Client: The target is the mRNA transport regulator MTR2 from Hanseniaspora: MNNVDEKTLGFIDLCIKKIILHLDETSNNNKLQEFNNFFVQDPSVLKIIYNTVPYNDSVKFITDYYNIGPPSAHSIESFDFHLIPGLNNIVVSVSCKCKYDESGNDKQGNNINMMGQTGTTKRALLSTAFGVSLQLIIDGNKLIQQQALANTIMAFNYNIVYKPTDSLVSV

The starting nanobody, numbered sequentially along its chain, is: QVQLVESGGGLVQPRGSLRLSCAASGFTSPIIFMSWYRQAPGKEREMVSTINGKRGRTNYSDSVKGRFTISRDNAKNTVYLHMNSLKPEDTAVYYCNAFSSNGNPWGQGTQVTVSS

Backbone model:
């Protein structure tokens, strides 16, 4: 007996991948507006933790995330999800590798201070990989009913769990 | 209270020009993006142009590229949209938007009408 059909599972899979893609956006205000709109707007419900820093306001989180650090490239190693009976929330666990642009520019193209910087020459290559753990809670009923991520992310818990010793990036 | 106030809309003939202004006030943190959007009757709001950060990197939708120019006057905390070679298809309410840690406000909009 199937509780969730194959098309619905495939849709959830695509939604999770879409969320991860937004972490690498650098210059498109439409994409930042879209990412902001994925989050639940009720601050009593919304729980964001980014590297131990809590947020209950998605605009503040996205602003800080976009302003801090160089452009990134996330690569999903694995993810799993399951529905919680009753409320039908989707709990997601994601393991990622993340590489950062070490050219000395932030996501907006401004020069930034990088750890260990001793000269003026920018490095124009991605860092070695950082380890990232991401946990999400998504309103499954709303996601499936509307077939869209809008106002569905209830929890977003992002942690860098490994930082390579040779990286110049301070995230 | 952060505020965005648009001005400069109006009625213009095809192939004419207009300059829109968006004055920002009340921001205590740097604004990441200042953007122009537009919404024509019966259509979804669409991005027109964005200027970001302190370096003033600009982006344009394909429909306005080469005709519109976004610029910023940091002394007045104002962003402009210079619209040239206007077409009836540019008729819309034009909205200013800012994305900052103080918020993501929208202006009330200014009507641009290109007569046909």
């Amino acid at each position: 007996m199937n509780n969730v059909d194959e098309k619905t599972l495939g849709f959830i899979d695509l939604c999770i991948k879409k969320i991860i893609l937004h972490l690498d956006e650098t210059s498109n205000n439409n994409k930042l507006q879209e990412f902001n709109n994925f989050f639940v707007q009720d601050p009593s419900v919304l729980k964001i933790i980014y590297n131990t820093v809590p947020y209950n306001d998605s605009v503040k989180f996205i602003t800080d995330y976009y302003n801090i650090g160089p452009p990134s490239a996330h690569s999903i190693e694995s993810f799993d999800f399951h529905l919680i009976p009753g409320l039908n929330n989707i709990v997601v666990s994601v393991s990622c590798k993340c590489k950062y642009d070490e050219s000395g520019n932030d996501k907006q193209g401004n020069n930034i201070n990088m750890m260990g910087q001793t000269g003026t020459t920018k490095r124009a290559l991605l860092s070695t990989a950082f380890g990232v753990s991401l946990q999400l809670i998504i309103d499954g009923n709303k996601l499936i009913q509307q077939q869209a991520l809008a106002n569905t992310i209830m929890a977003f818990n992002y942690n860098i769990v490994y930082k390579p010793t040779d990286s110049l990036v301070s995230v | 209270q952060v505020q965005l106030v648009e001005s400069g809309g109006g009625l213009v003939q095809p192939r004419g020009s207009l300059r829109l202004s968006c004055a920002a006030s009340g921001f205590t943190s740097p604004i990441i993006f200042m953007s122009w959007y537009r919404q024509a009757p019966g259509k979804e709001r669409e991005m027109v142009s964005t200027i970001n950060g302190k370096r003033g990197r600009t982006n344009y939708s394909d429909s306005v590229k080469g005709r519109f120019t976004i610029s910023r006057d940091n002394a007045k905390n104002t962003v402009y949209l210079h619209m040239n070679s206007l077409k009836p298809e540019d008729t819309a309410v034009y909205y200013c938007n800012a994305f900052s840690s103080n918020g993501n406000p929208w202006g009330q909009g200014t009507q641009v009408t290109v007569s046909s």

Where does it sit?

Consultant: On a helical patch spanning target residues Asn29 to Asn36 and Val59 to Asn67, beside a loop containing Gly109. All structures and outcomes here are computed, not measured.

Client: The first variant changes binder Thr50 to His and Phe99 to Thr. Thr50 lies against target Asn29; Phe99, in CDR3, against Gln33, Asn36, Val59 and Ile62. Gain, loss or neutral?

Consultant: A predicted loss, with no reliable placement. Thr probably cannot fill the ring's space, though His may contribute.

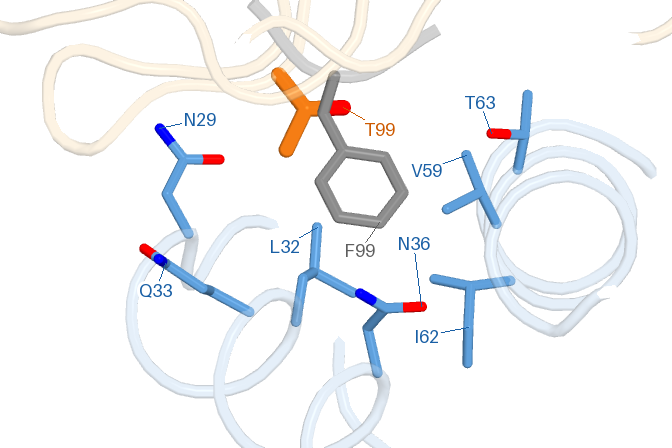
Phe99 to Thr near target Gln33, Asn36, Val59 and Ile62, with the old side chain gray, the new orange and target residues blue. These views use one predicted model apiece and draw its polar contacts as dashes; the text follows the consensus of the predictions, so the two can differ.

Client: CDR3's Ser100 grazes target Val59 and Thr63. Does Ser100 to His favour the complex?

Consultant: The prediction disfavours it, and the pose becomes uncertain. There may be little room for a ring.

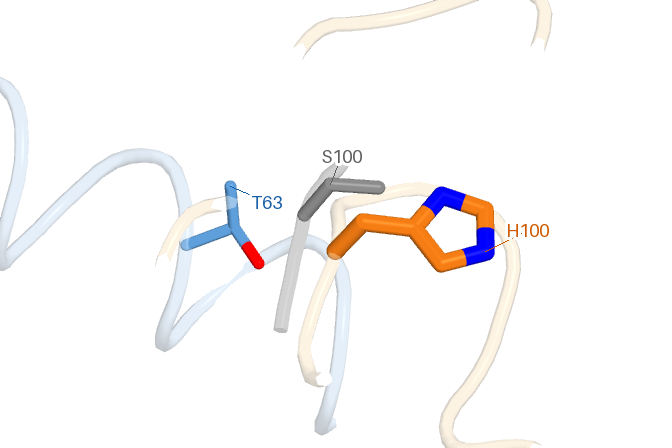
Ser100 to His beside target Thr63.

Client: Ser100 to Asp, plus Ser35 to Pro at a CDR1 position without lasting target contact: the effect?

Consultant: Negative, as modelled, with no settled pose. Pro could disturb the strand, or Asp could be an awkward charge to bury.

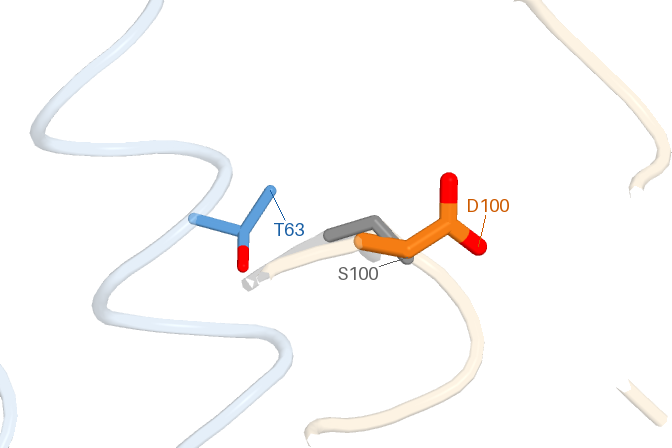
Ser100 to Asp, overlaid on the baseline pose, beside target Thr63.

Client: CDR3's Ser101 rests on target Thr63. How would you label Ser101 to Arg?

Consultant: A predicted gain, and the new baseline. Arg keeps Thr63, reaches target Lys60 and forms a salt bridge with Asp64, so length and positive charge both seem useful. Binder Phe33 also picks up target Gln33.

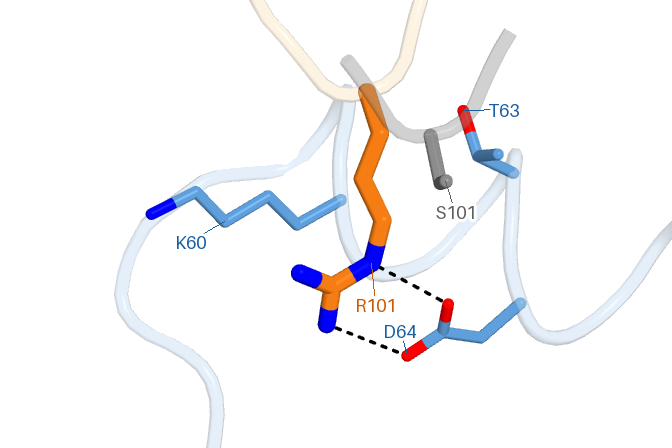
Ser101 to Arg with target Lys60, Thr63 and Asp64.

Client: CDR1's Phe33 covers target Asn29, Leu32 and Gln33. Is binding favoured by Phe33 to Glu with Ser100 to Leu, at that grazing position?

Consultant: Strongly disfavoured in the prediction, with no dependable pose. Lost aromatic packing and crowding at position 100 are both plausible.

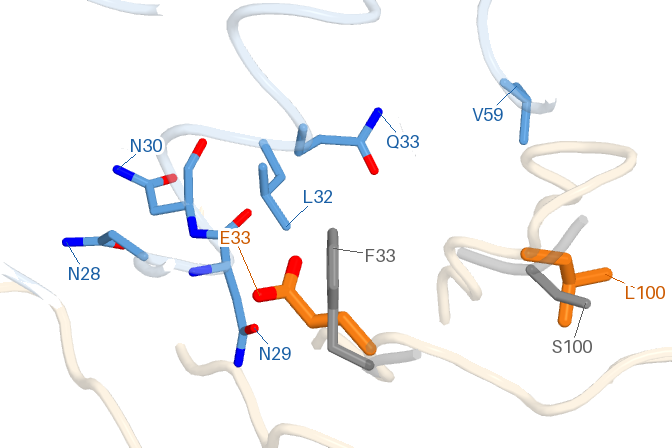
Phe33 to Glu and Ser100 to Leu, overlaid on the baseline pose, near target Asn29, Leu32, Gln33 and Val59.

Client: CDR1's Ile32 contacts target Thr63 and Tyr66, while CDR2's Arg57 brushes Asn29. What's the effect of Ile32 to Leu with Arg57 to Lys?

Consultant: Strongly positive, by prediction, and both join the baseline. Leu meets target Gln108, Lys meets Ser27, and binder Asn52 hydrogen-bonds to Gln108. Engaging these target loops may explain it, but neither mutation can take the credit alone.

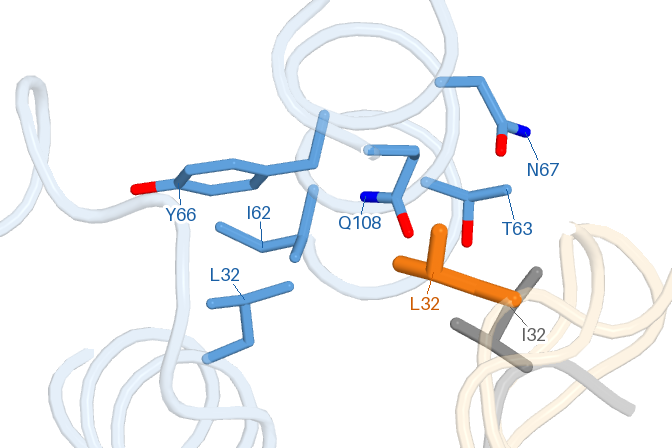
Ile32 to Leu near target Thr63, Tyr66 and Gln108.

Client: Now Asn97 to Glu and Arg101 to Gln, in CDR3. Asn97 skims target Gln33; Arg101 contacts Lys60 and Thr63 and pairs with Asp64. Gain or loss?

Consultant: A large predicted loss, without a trustworthy pose. Neutral Gln cannot keep the salt bridge, and Glu may add a poorly accommodated charge.

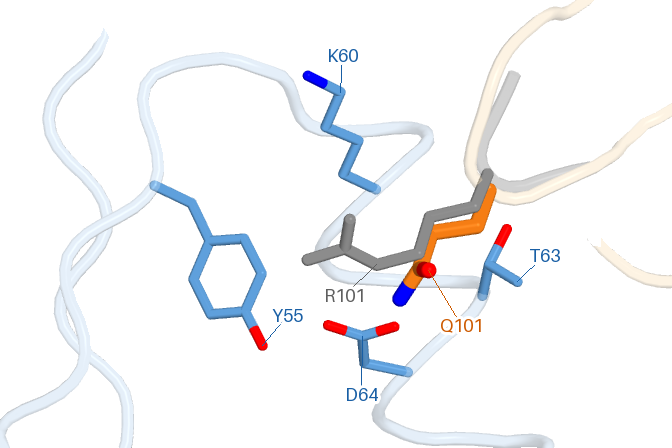
Arg101 to Gln, overlaid on the baseline pose, near target Lys60, Thr63 and Asp64.

Client: Do Phe33 to Gln and Phe99 to Asn favour the complex? Those rings cover the target's Asn29 and Val59 patches, respectively.

Consultant: They are predicted to disfavour it heavily, leaving its placement unresolved. Although the site is rich in amides, small polar groups probably cannot replace broad packing surfaces.

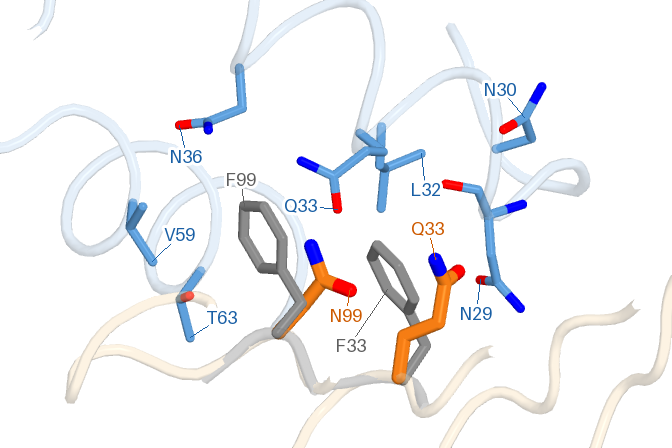
Phe33 to Gln and Phe99 to Asn, overlaid on the baseline pose, near target Asn29, Gln33 and Val59.

Client: What about Phe99 to Trp with Asn104 to Gly? Like Phe99, CDR3's Asn104 touches target Val59, and it hydrogen-bonds to Gln33.

Consultant: The expected effect is very negative, and no clear pose emerges. Trp may be too bulky, while Gly removes the bonding side chain and could loosen the loop.

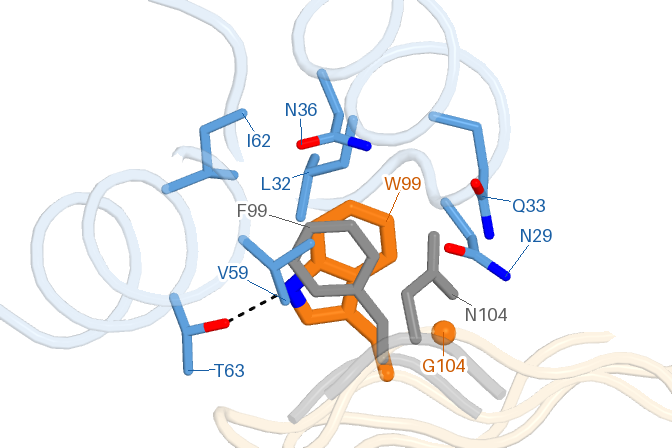
Phe99 to Trp and Asn104 to Gly near target Gln33, Asn36 and Val59.

Client: CDR2's Ile51 only just reaches target Asn29. Your label for Ile51 to Gln?

Consultant: A large computed loss. Gln makes no lasting contact and the pose shifts: binder Phe33 leaves target Gln33, and binder Thr50 loses its hydrogen bond to Asn29. Ile51 probably supports the loop from within.

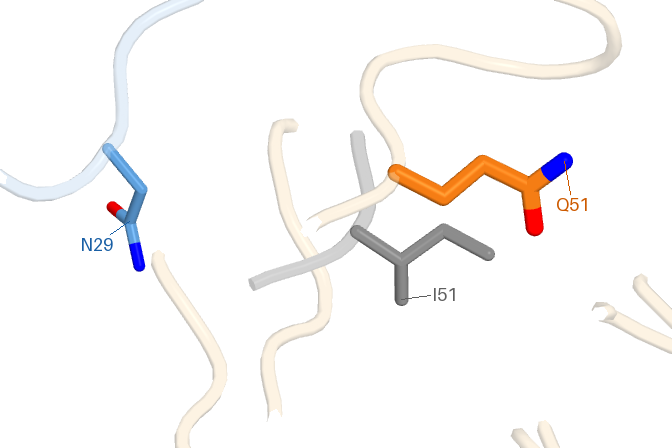
Ile51 to Gln near target Asn29.

Client: Is binding favoured by Phe33 to Ile, replacing the ring on target Asn29, Leu32 and Gln33?

Consultant: Disfavoured, in the model. Ile retains only Asn29. Binder Leu32 gains target Thr63 and Asn67, and binder Asn97 bonds to Gln33, but these apparently don't compensate for the ring.

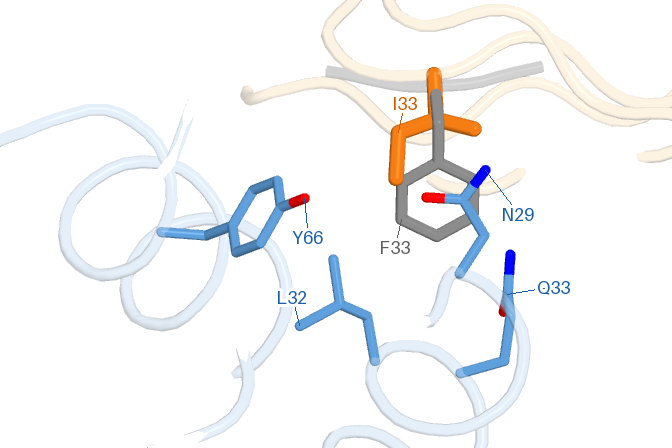
Phe33 to Ile near target Asn29, Leu32 and Gln33.

Client: Thr50 and Asn104 hydrogen-bond to target Asn29 and Gln33, respectively. What's the effect of Thr50 to Gln with Asn104 to Val?

Consultant: Sharply negative, by prediction, with the pose in doubt. Val's side chain cannot hydrogen-bond, and Gln may overshoot Thr's partner.

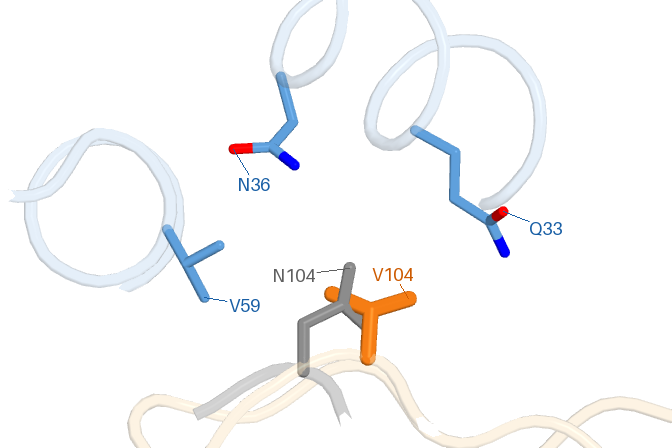
Asn104 to Val near target Gln33, Asn36 and Val59.

Client: Phe33 to Met, on the same Asn29 patch of the target: gain, loss or neutral?

Consultant: A large predicted loss, with no reliable placement. Met is hydrophobic but flexible, suggesting that a flat, rigid shape matters.

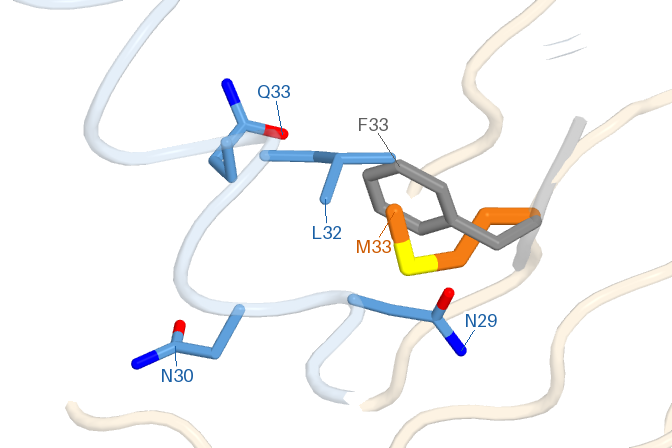
Phe33 to Met, overlaid on the baseline pose, near target Asn29, Leu32 and Gln33.

Client: And does Phe33 to Glu alone favour the complex at that patch?

Consultant: It is modelled as strongly disfavoured, without a settled pose, even with Ser100 intact. A charge beside target Leu32 probably replaces the ring poorly.

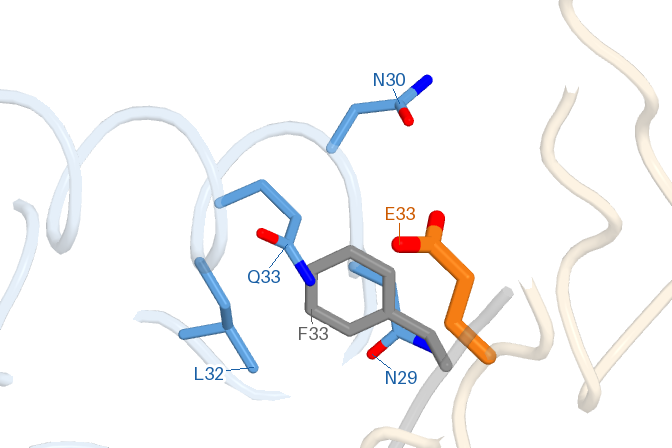
Phe33 to Glu near target Asn29, Leu32 and Gln33.

Client: Neither Gly56 nor Thr58, in CDR2, holds a target contact. Gly56 to Asp with Thr58 to Ile?

Consultant: Positive, as predicted, and both enter the baseline. Neither new residue holds a contact either. However, binder Lys57 now meets target Thr26, bonds to Lys107's backbone, and bonds through its own backbone to Asn29, while binder Asn52 loses its bond to Gln108. The pair may reshape the loop around Lys57.

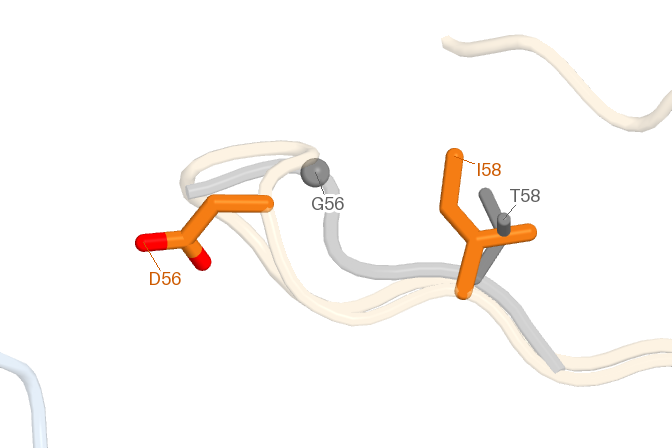
Gly56 to Asp and Thr58 to Ile, with the earlier binder overlaid on the new pose and no target residue near enough to draw.

Client: Binder Leu32 lightly touches target Leu32, Thr63, Tyr66, Asn67 and Gln108; Asn104 bonds to Gln33. How would you label Leu32 to Phe with Asn104 to Tyr?

Consultant: A large expected loss, with no dependable pose. Either ring could crowd the interface, and Tyr is unlikely to reproduce Asn's bond.

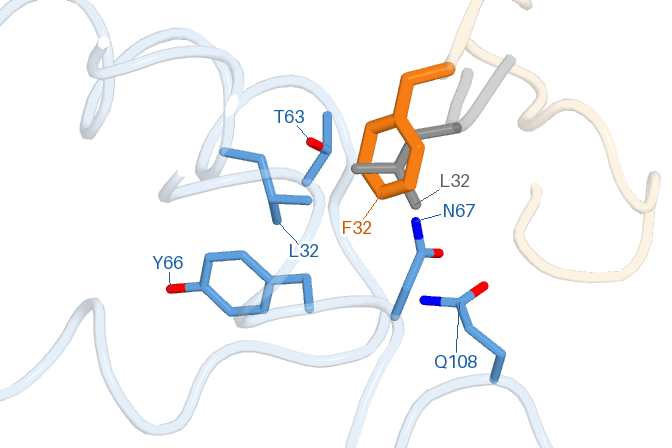
Leu32 to Phe near target Leu32, Thr63, Tyr66, Asn67 and Gln108.

Client: Do Phe33 to Ile and Phe99 to Tyr, on the target's Asn29 and Val59 patches, favour the complex?

Consultant: The prediction strongly disfavours them. Tyr keeps Phe99's contacts and bonds to target Asn36, and binder Tyr37 bonds to Asn30, but Ile again holds only Asn29. Ile hurt on its own earlier, so Tyr's share is unclear.

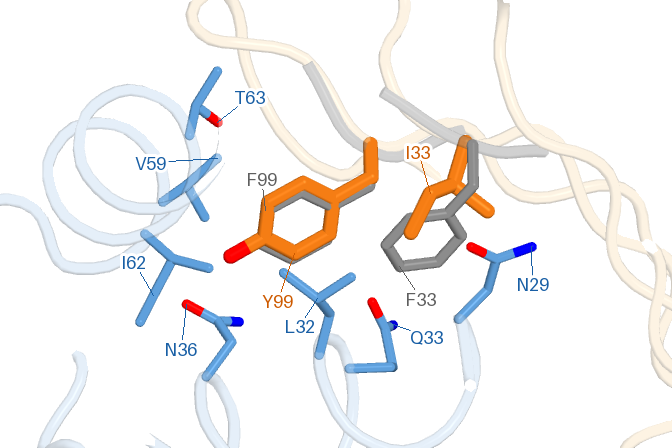
Phe33 to Ile and Phe99 to Tyr near target Asn29, Gln33, Asn36 and Val59.

Client: Which design comes out best?

Consultant: The one carrying Ile32 to Leu, Gly56 to Asp, Arg57 to Lys, Thr58 to Ile and Ser101 to Arg. It is predicted to bind far better than the start, with a confidently modelled interface: QVQLVESGGGLVQPRGSLRLSCAASGFTSPILFMSWYRQAPGKEREMVSTINGKRDKINYSDSVKGRFTISRDNAKNTVYLHMNSLKPEDTAVYYCNAFSRNGNPWGQGTQVTVSS

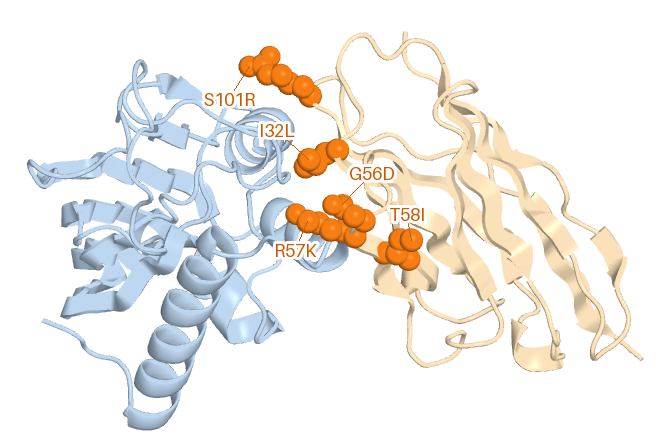
The final complex, with the target pale blue, the binder pale orange and the mutated side chains as orange spheres.

Client: So what does this target want?

Consultant: The predictions favour Phe at binder position 33, over target Asn29, Leu32 and Gln33, and Phe at 99, against Gln33, Asn36, Val59 and Ile62. They favour a long, positive Arg101 reaching target Asp64, with compact hydrogen-bonding residues, Thr50 and Asn104, facing target Asn29 and Gln33. In CDR2, binder Asn59 also bonds to Asn29, while Lys54 and Lys57 bond to the target's loop backbone.

Leu32 with Lys57, and Asp56 with Ile58, are supported only as pairs, and the evidence for Thr50, Phe99 and Asn104 also comes from double mutations. The predictions argue against replacing Phe33 with aliphatic or charged residues, making Ile51 polar, or enlarging Ser100.